# Nanobody mutations against a Sulfuricurvum periplasmic heavy metal sensor

Target, the periplasmic heavy metal sensor: MKWTAIFITVLCLSGINPASADDDHRFPMDLHDLGLTKQQHRSVEEAMKEYQYSYRRFHHKSEKIQEEINALFLNSPFDSDAFRSKSLERERGSIEIQTRLFERIHAILTPEQKRRFVRHLEEWDSE

Starting nanobody (both chains numbered sequentially): EVQLVESGGGLVQAGGSLRLSCVASGITIRGNTMAWYRQPPGNERDWVATIMNPLKVYADSVKGRFTVSRDNAKNTLYLQMNSLEPEDTATYYCWDFDNDIWGQGTLVTVSS

Predicted starting complex, target first:
């Protein structure tokens, strides 16, 4: 399963599941459980602050893109190419911000920590 | 109407524990990136913790003492705060990144 597909596909498909079980019990992993050093903790905190800043800035842009998408729906005739292009622009922005965060996390983690991280994701997806 | 409402704040002695709740209405928080911030008296808001799939991440000042969690059935974000210190005194806010919505805040006062 691709990392970007996890962000987009799981959210879409999970919204369809029956509410019979704890479908969210699998749960954000505490990065502390990877056995991070004090220096790694500081680096992760810096990466998270950058991610949060980028995401807030993107939300402002995303709102403007959504306004353009809404306007396209109100127009006649329906311009499906423009609608598709704007919709993809919004999703690409979200994926790029997430990708930059995981690039930073990847650079911080040791090879063993990366393997444990991936194992957690595989267990999250299977449960 | 879309809103986040924090509760669970209060006066607690140093070393004590509190659990804050952030109840969402008008939106579903499942899968959203959400965070806790705090504003000490006379200071700017400081980041405390973020929950995002697949991660939880904490500020260095609270790691090991605070735990962020989410109950999707109750549409509620939690912050469990243990081993509280006077420096944790602040108004605590929850924030939903996906909707760019803040709660009104809940005051936590930690006395020595």
């Amino acid at each position: 399963m691709k990392w970007t597909a996890i962000f987009i596909t799981v959210l879409c498909l999970s919204g369809i599941n029956p509410a019979s079980a704890d479908d969210d019990h699998r749960f954000p992993m505490d990065l502390h459980d990877l056995g991070l050093t004090k220096q790694q903790h500081r680096s992760v905190e810096e990466a998270m602050k950058e991610y949060q800043y980028s995401y807030r800035r993107f939300h402002h842009k995303s709102e403007k893109i959504q306004e353009e998408i809404n306007a396209l729906f109100l127009n006649s005739p329906f311009d499906s190419d423009a609608f598709r292009s704007k919709s993809l622009e919004r999703e690409r922005g979200s994926i790029e911000i997430q990708t930059r965060l995981f690039e930073r996390i990847h650079a911080i983690l040791t090879p063993e920590q990366k393997r444990r991280f991936v194992r957690h994701l595989e267990e999250w997806d299977s449960e | 109407e879309v809103q986040l409402v924090e509760s669970g704040g209060g006066l607690v002695q140093a070393g004590g524990s509190l659990r804050l709740s952030c109840v969402a209405s008008g939106i579903t928080i499942r899968g959203n990136t959400m965070a806790w911030y705090r504003q000490p008296p006379g200071n700017e808001r400081d980041w405390v913790a973020t929950i995002m799939n697949p991660l939880k991440v904490y500020a260095d000042s609270v790691k090991g003492r605070f735990t962020v969690s989410r109950d999707n059935a109750k549409n509620t974000l939690y912050l469990q705060m243990n081993s509280l210190e006077p420096e944790d005194t602040a108004t605590y806010y929850c924030w939903d990144f996906d909707n760019d919505i803040w709660g009104q805040g809940t005051l936590v006062t930690v006395s020595s």

All structures and binding changes here are computed, not measured.

## Variant 1

Q: Binder Pro54 touches target Met29, Phe102, Phe117 and Leu121; binder Asp100 touches target His59. True or false: serine in place of Pro54 and asparagine in place of Asp100 boost predicted affinity.

A: False; predicted affinity falls. No reliable pose emerges, but polar serine probably suits this hydrophobic patch poorly.

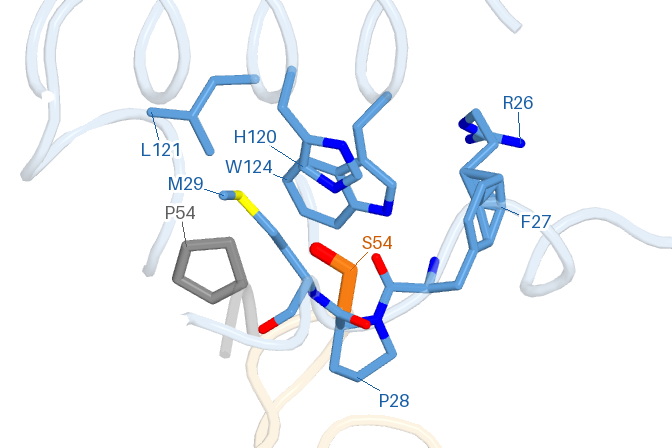
Binder Ser54 (orange) replacing proline (gray), overlaid on the parent pose near target Met29 and Leu121 (blue). The close-ups each come from a single predicted structure, whose polar contacts are dashed; a bond that most other predictions lack is treated as absent in the text.

## Variant 2

Q: The binder takes glycine, phenylalanine, isoleucine and serine in place of Met52, Pro54, Lys56 and Val57, whose target contacts include Pro28, Met48, Leu101 and Phe117. Is predicted binding increased, decreased or unchanged?

A: Decreased. The pose is uncertain; glycine and serine may sacrifice hydrophobic contact around target Met48.

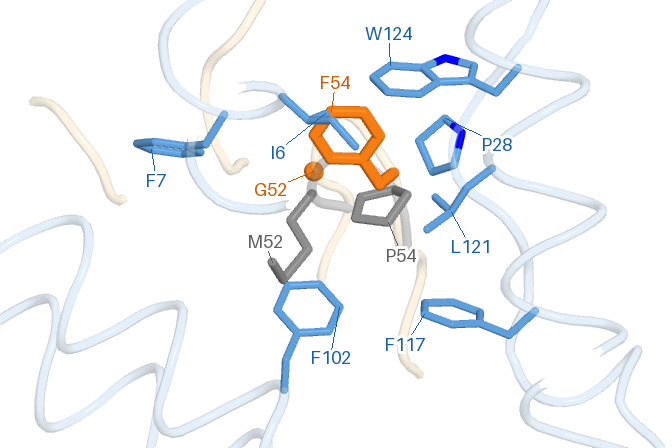
Binder Phe54 and Gly52, overlaid near target Phe102 and Phe117.

## Variant 3

Q: Binder Tyr58 and Asp100 touch target Asp30 and His59, respectively. Do lysine and leucine in their places strengthen modelled binding?

A: No, modelled binding weakens, with no dependable pose to explain why.

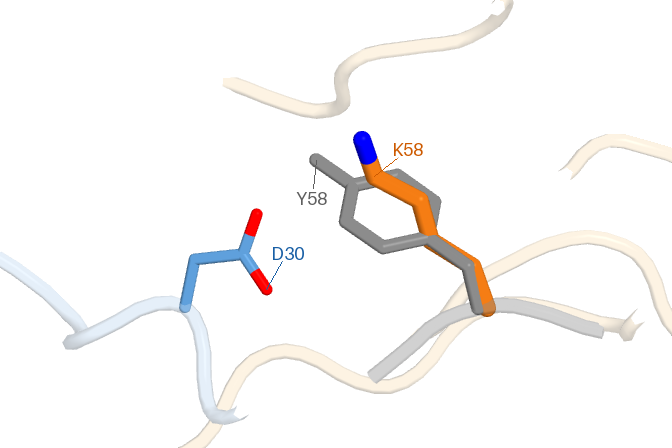
Binder Lys58, overlaid near target Asp30.

## Variant 4

Q: Binder Gly31 has no steady partner, while Asp100 meets target His59. Might lysine in place of Gly31 and threonine in place of Asp100 be expected to impair binding?

A: Yes, poorer binding is expected. The pose and cause remain unclear.

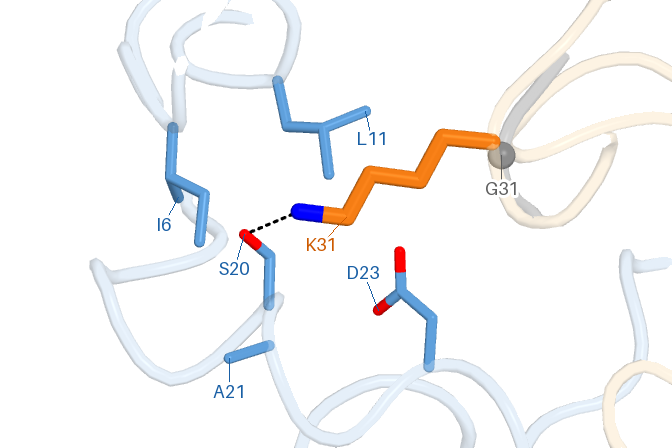
Binder Lys31 with target Ala21 and Asp23.

## Variant 5

Q: Binder Leu55 rests against target Phe102 and Phe117, and binder Asp100 against target His59. Should phenylalanine in place of Leu55 and methionine in place of Asp100 enter affinity maturation?

A: Yes; predicted binding improves, and both mutations join the parent sequence. The pose shifts. Binder Phe55 additionally reaches target Met29 and Leu31, while Met100 lies against target Tyr55, Phe58, His59 and Ser62. Broader hydrophobic contact probably helps, though neither mutation is tested alone.

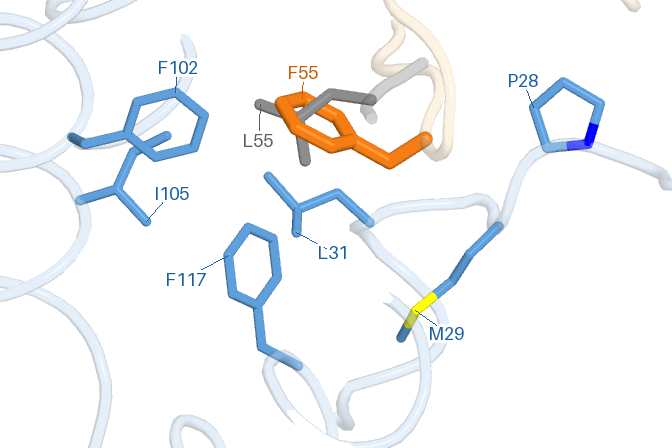
Binder Phe55 with target Met29, Leu31, Phe102 and Phe117.

## Variant 6

Q: Binder Thr33 grazes target Tyr51; binder Tyr58 contacts target Asp30 and His32. True or false: valine in place of Thr33 and arginine in place of Tyr58 raise predicted affinity.

A: False; predicted affinity drops sharply. Without a trustworthy pose, the reason is unknown.

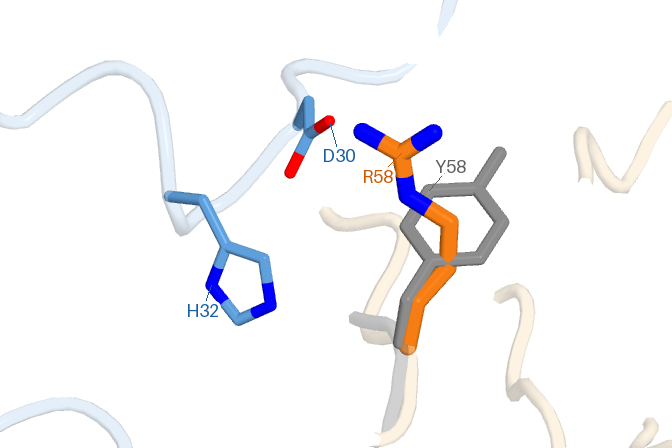
Binder Arg58, overlaid near target Asp30 and His32.

## Variant 7

Q: Binder Met52 touches target Tyr51 and Leu101; binder Pro54 touches target Met29, His120, Leu121 and Trp124. With phenylalanine in place of each, does computed binding increase, decrease or hold?

A: It decreases greatly. The pose is unresolved, so contacts offer no explanation.

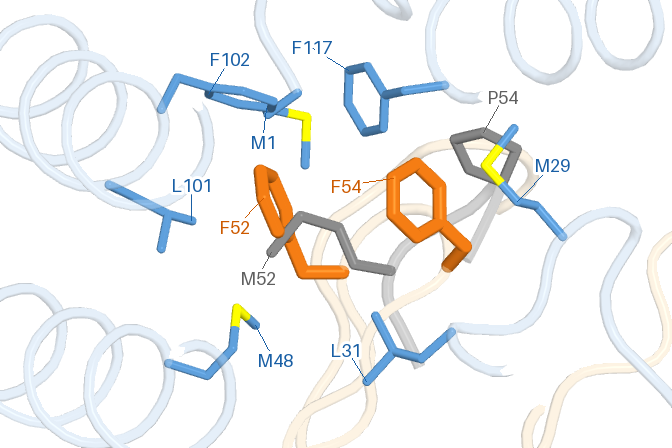
Binder Phe52 and Phe54 with target Met48, Leu101 and Phe117.

## Variant 8

Q: Binder Ile51 meets target Pro28; binder Tyr58 meets target Asp30 and His32. Do tryptophan in place of Ile51 and glutamine in place of Tyr58 bring stronger predicted binding?

A: No, it weakens. Placement is uncertain, though tryptophan may be too bulky here.

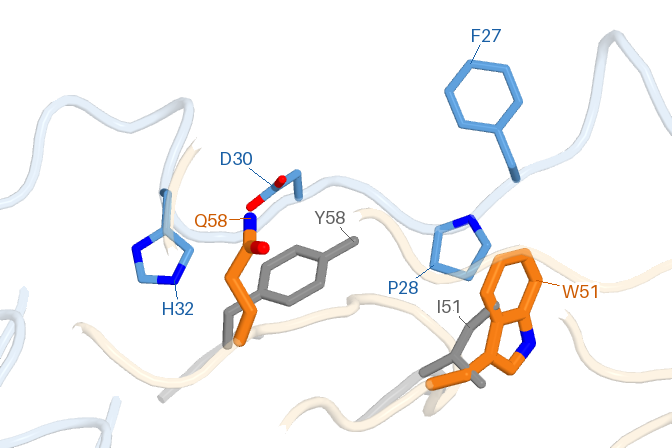
Binder Trp51 and Gln58 with target Pro28 and Asp30.

## Variant 9

Q: Binder Pro54 and Phe55 cover the target patch spanning Met29, Phe102, Phe117 and Trp124. Might phenylalanine in place of Pro54 and isoleucine in place of Phe55 be expected to weaken binding?

A: Yes, much poorer binding is expected. No clear pose forms; branched isoleucine may fill the ring's space badly.

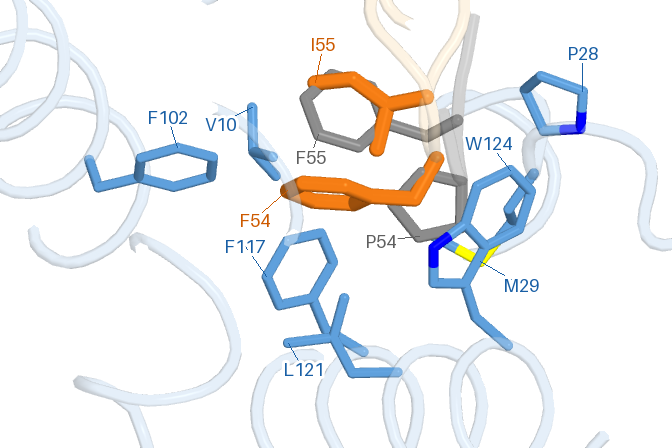
Binder Phe54 and Ile55 with target Phe102, Phe117 and Trp124.

## Variant 10

Q: Binder Thr33 brushes target Tyr51; binder Pro54 contacts target Met29, His120, Leu121 and Trp124. Should leucine in place of each go forward?

A: No; predicted binding suffers badly. The model settles on no pose, leaving the cause open.

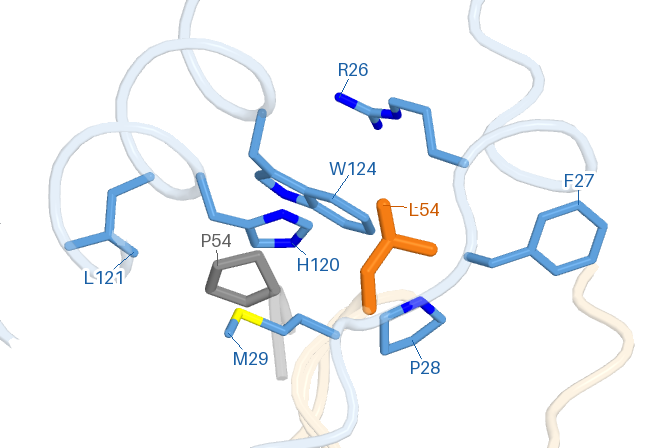
Binder Leu54, overlaid near target His120, Leu121 and Trp124.

## Variant 11

Q: The binder takes valine, phenylalanine, tyrosine and arginine in place of Thr33, Pro54, Lys56 and Tyr58, whose target contacts include Tyr51, Trp124, Pro28 and Asp30, respectively. True or false: predicted affinity rises.

A: True, by a wide margin, and this becomes the parent sequence. Binder Phe54 nestles against target Phe117, His120, Leu121 and Trp124. Binder Tyr56 lies along target Pro28 to Asp30, keeping backbone hydrogen bonds to Met29 and Leu31. Binder Arg58 forms a salt bridge with target Asp30.

Aromatic packing and charge pairing plausibly cooperate. Only the tyrosine is new; the other mutations appear in earlier losing variants, so context seems to matter.

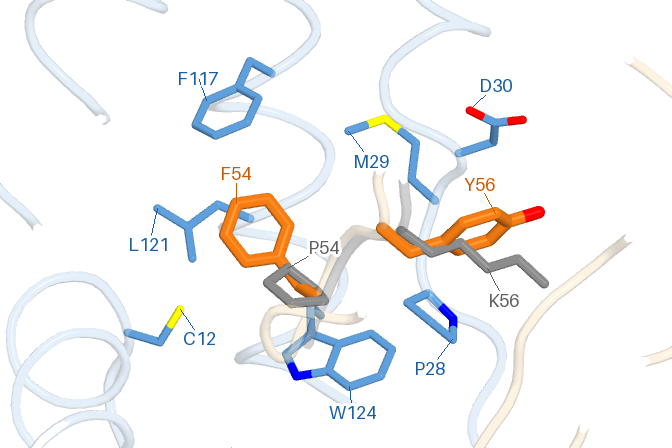
Binder Phe54 and Tyr56 with target Pro28, Met29 and Trp124.

## Variant 12

Q: Binder Asn32 lacks steady contacts, Asn53 hydrogen-bonds to target Trp124, Phe55 touches the target's Met29 patch, and Asp98 skims target Ala5. With aspartate, glycine, leucine and tyrosine in their respective places, is predicted binding increased, decreased or unchanged?

A: Greatly decreased. The pose shifts, and binder Tyr98 reaches target Cys12. However, binder Gly53 loses the hydrogen bond and Leu55 misses target Met29, which may outweigh that gain.

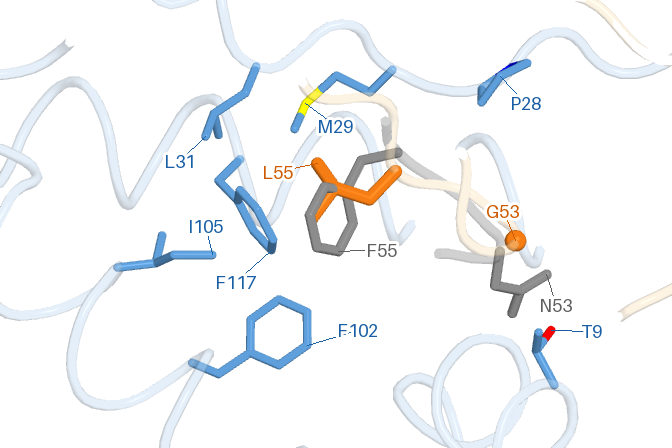
Binder Leu55 and Gly53 with target Pro28, Leu31 and Phe102.

## Variant 13

Q: Binder Thr50 touches target Met48 and hydrogen-bonds to Gln52; binder Asp98 grazes target Ala5. Do arginine in place of Thr50 and tyrosine in place of Asp98 strengthen modelled binding?

A: No, it weakens severely. No reliable pose results, but arginine may crowd threonine's small site.

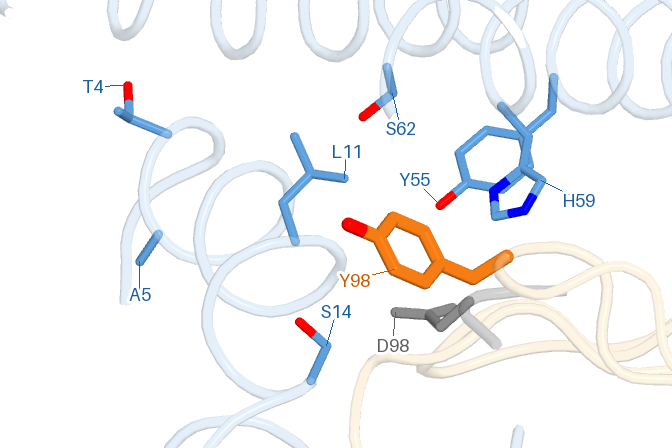
Binder Tyr98 with target Ala5 and Tyr55.

## Variant 14

Q: The binder takes leucine, isoleucine, arginine and asparagine in place of Val33, Phe54, Tyr56 and Val57, which neighbour target Tyr51, Trp124, Pro28 and Val44, respectively. Is poorer binding expected?

A: Yes, far poorer. The pose is doubtful; losing two rings and making position 57 polar probably erodes hydrophobic packing.

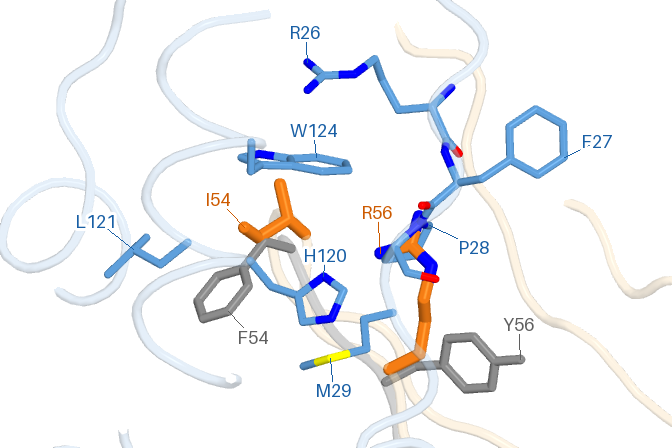
Binder Ile54 and Arg56, overlaid near target Pro28 and Trp124.

## Variant 15

Q: Binder Met52 touches target Tyr51 and Leu101; binder Val57 touches target Leu31, Val44 and Met48. Should phenylalanine in place of Met52 and isoleucine in place of Val57 enter affinity maturation?

A: Yes; predicted binding improves, and both join the parent sequence. Binder Phe52 adds target Met48, while binder Ile57 keeps valine's partners. The larger side chains may fill this hydrophobic surface better, though variant 7 suggests Phe52 needs suitable neighbours.

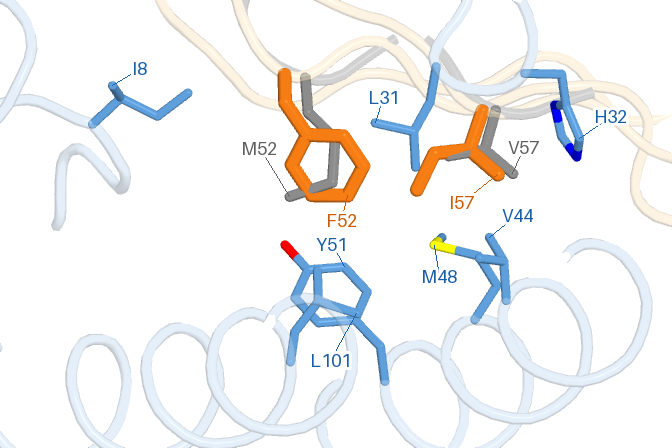
Binder Phe52 and Ile57 with target Val44, Met48 and Tyr51.

## Variant 16

Q: Binder Arg30 and Arg58 form salt bridges with target Asp24 and Asp30; binder Phe55 and Ile57 both touch target Leu31. True or false: lysine, leucine, valine and tyrosine in place of Arg30, Phe55, Ile57 and Arg58 boost predicted affinity.

A: False; it falls steeply. The pose is uncertain, but smaller hydrophobic side chains and the lost charge at 58 may contribute.

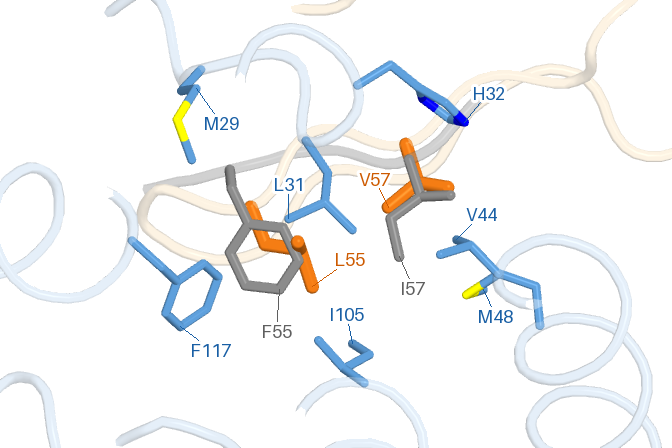
Binder Leu55 and Val57, overlaid near target Leu31 and Met48.

## Variant 17

Q: The binder takes histidine, tyrosine, asparagine and leucine in place of Asn53, Phe55, Tyr56 and Asp98, whose target contacts include Trp124, Phe102, Pro28 and, faintly, Thr4. Is computed binding increased, decreased or unchanged?

A: Markedly decreased, with no dependable pose. Burying a hydroxyl at 55 and removing the ring at 56 could both be costly.

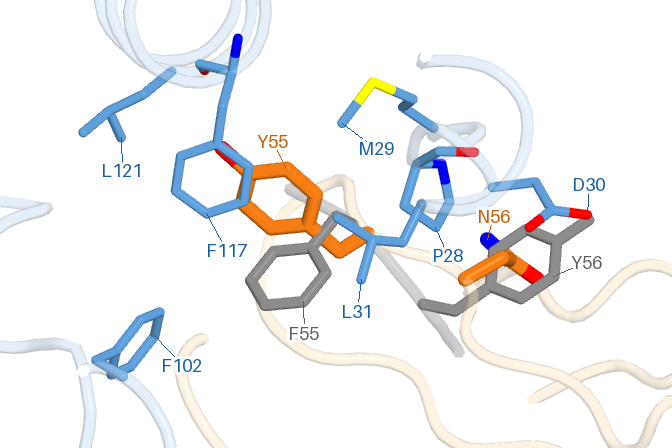
Binder Tyr55 and Asn56, overlaid near target Pro28 and Phe102.

## What the predictions favor

The best design, variant 15, is predicted to bind far better than the starting nanobody: EVQLVESGGGLVQAGGSLRLSCVASGITIRGNVMAWYRQPPGNERDWVATIFNFFYIRADSVKGRFTVSRDNAKNTLYLQMNSLEPEDTATYYCWDFDNMIWGQGTLVTVSS

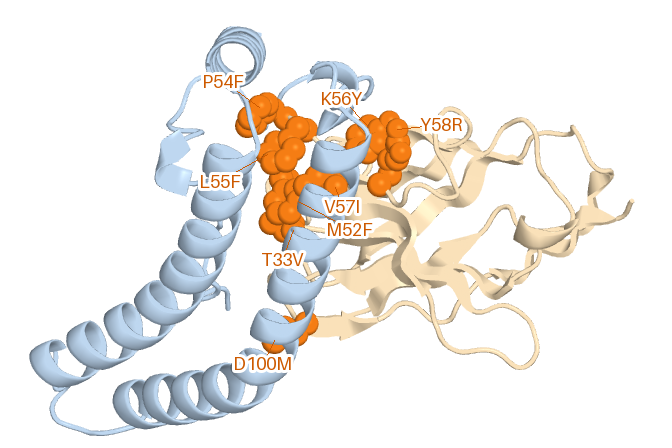
The final complex, with target pale blue, binder pale orange and mutated side chains as orange spheres.

The binder's CDR2 carries the modelled interface, with positions 54 and 56 hydrogen-bonding to the target backbone at Met29 and Leu31. The predictions favor phenylalanines at binder 52, 54 and 55 against the target's hydrophobic helix faces, tyrosine at 56 along its loop, and isoleucine at 57 beside target Val44.

Around this core, they favor binder Asn53 bonding to target Trp124, arginines at 30 and 58 opposite target aspartates, and methionine at 100 against target Tyr55 and Phe58.

They disfavor combinations that shrink the hydrophobic core, make it polar, or put bulky residues at binder 50 or 51. No mutation is tested alone, so these preferences are best applied together.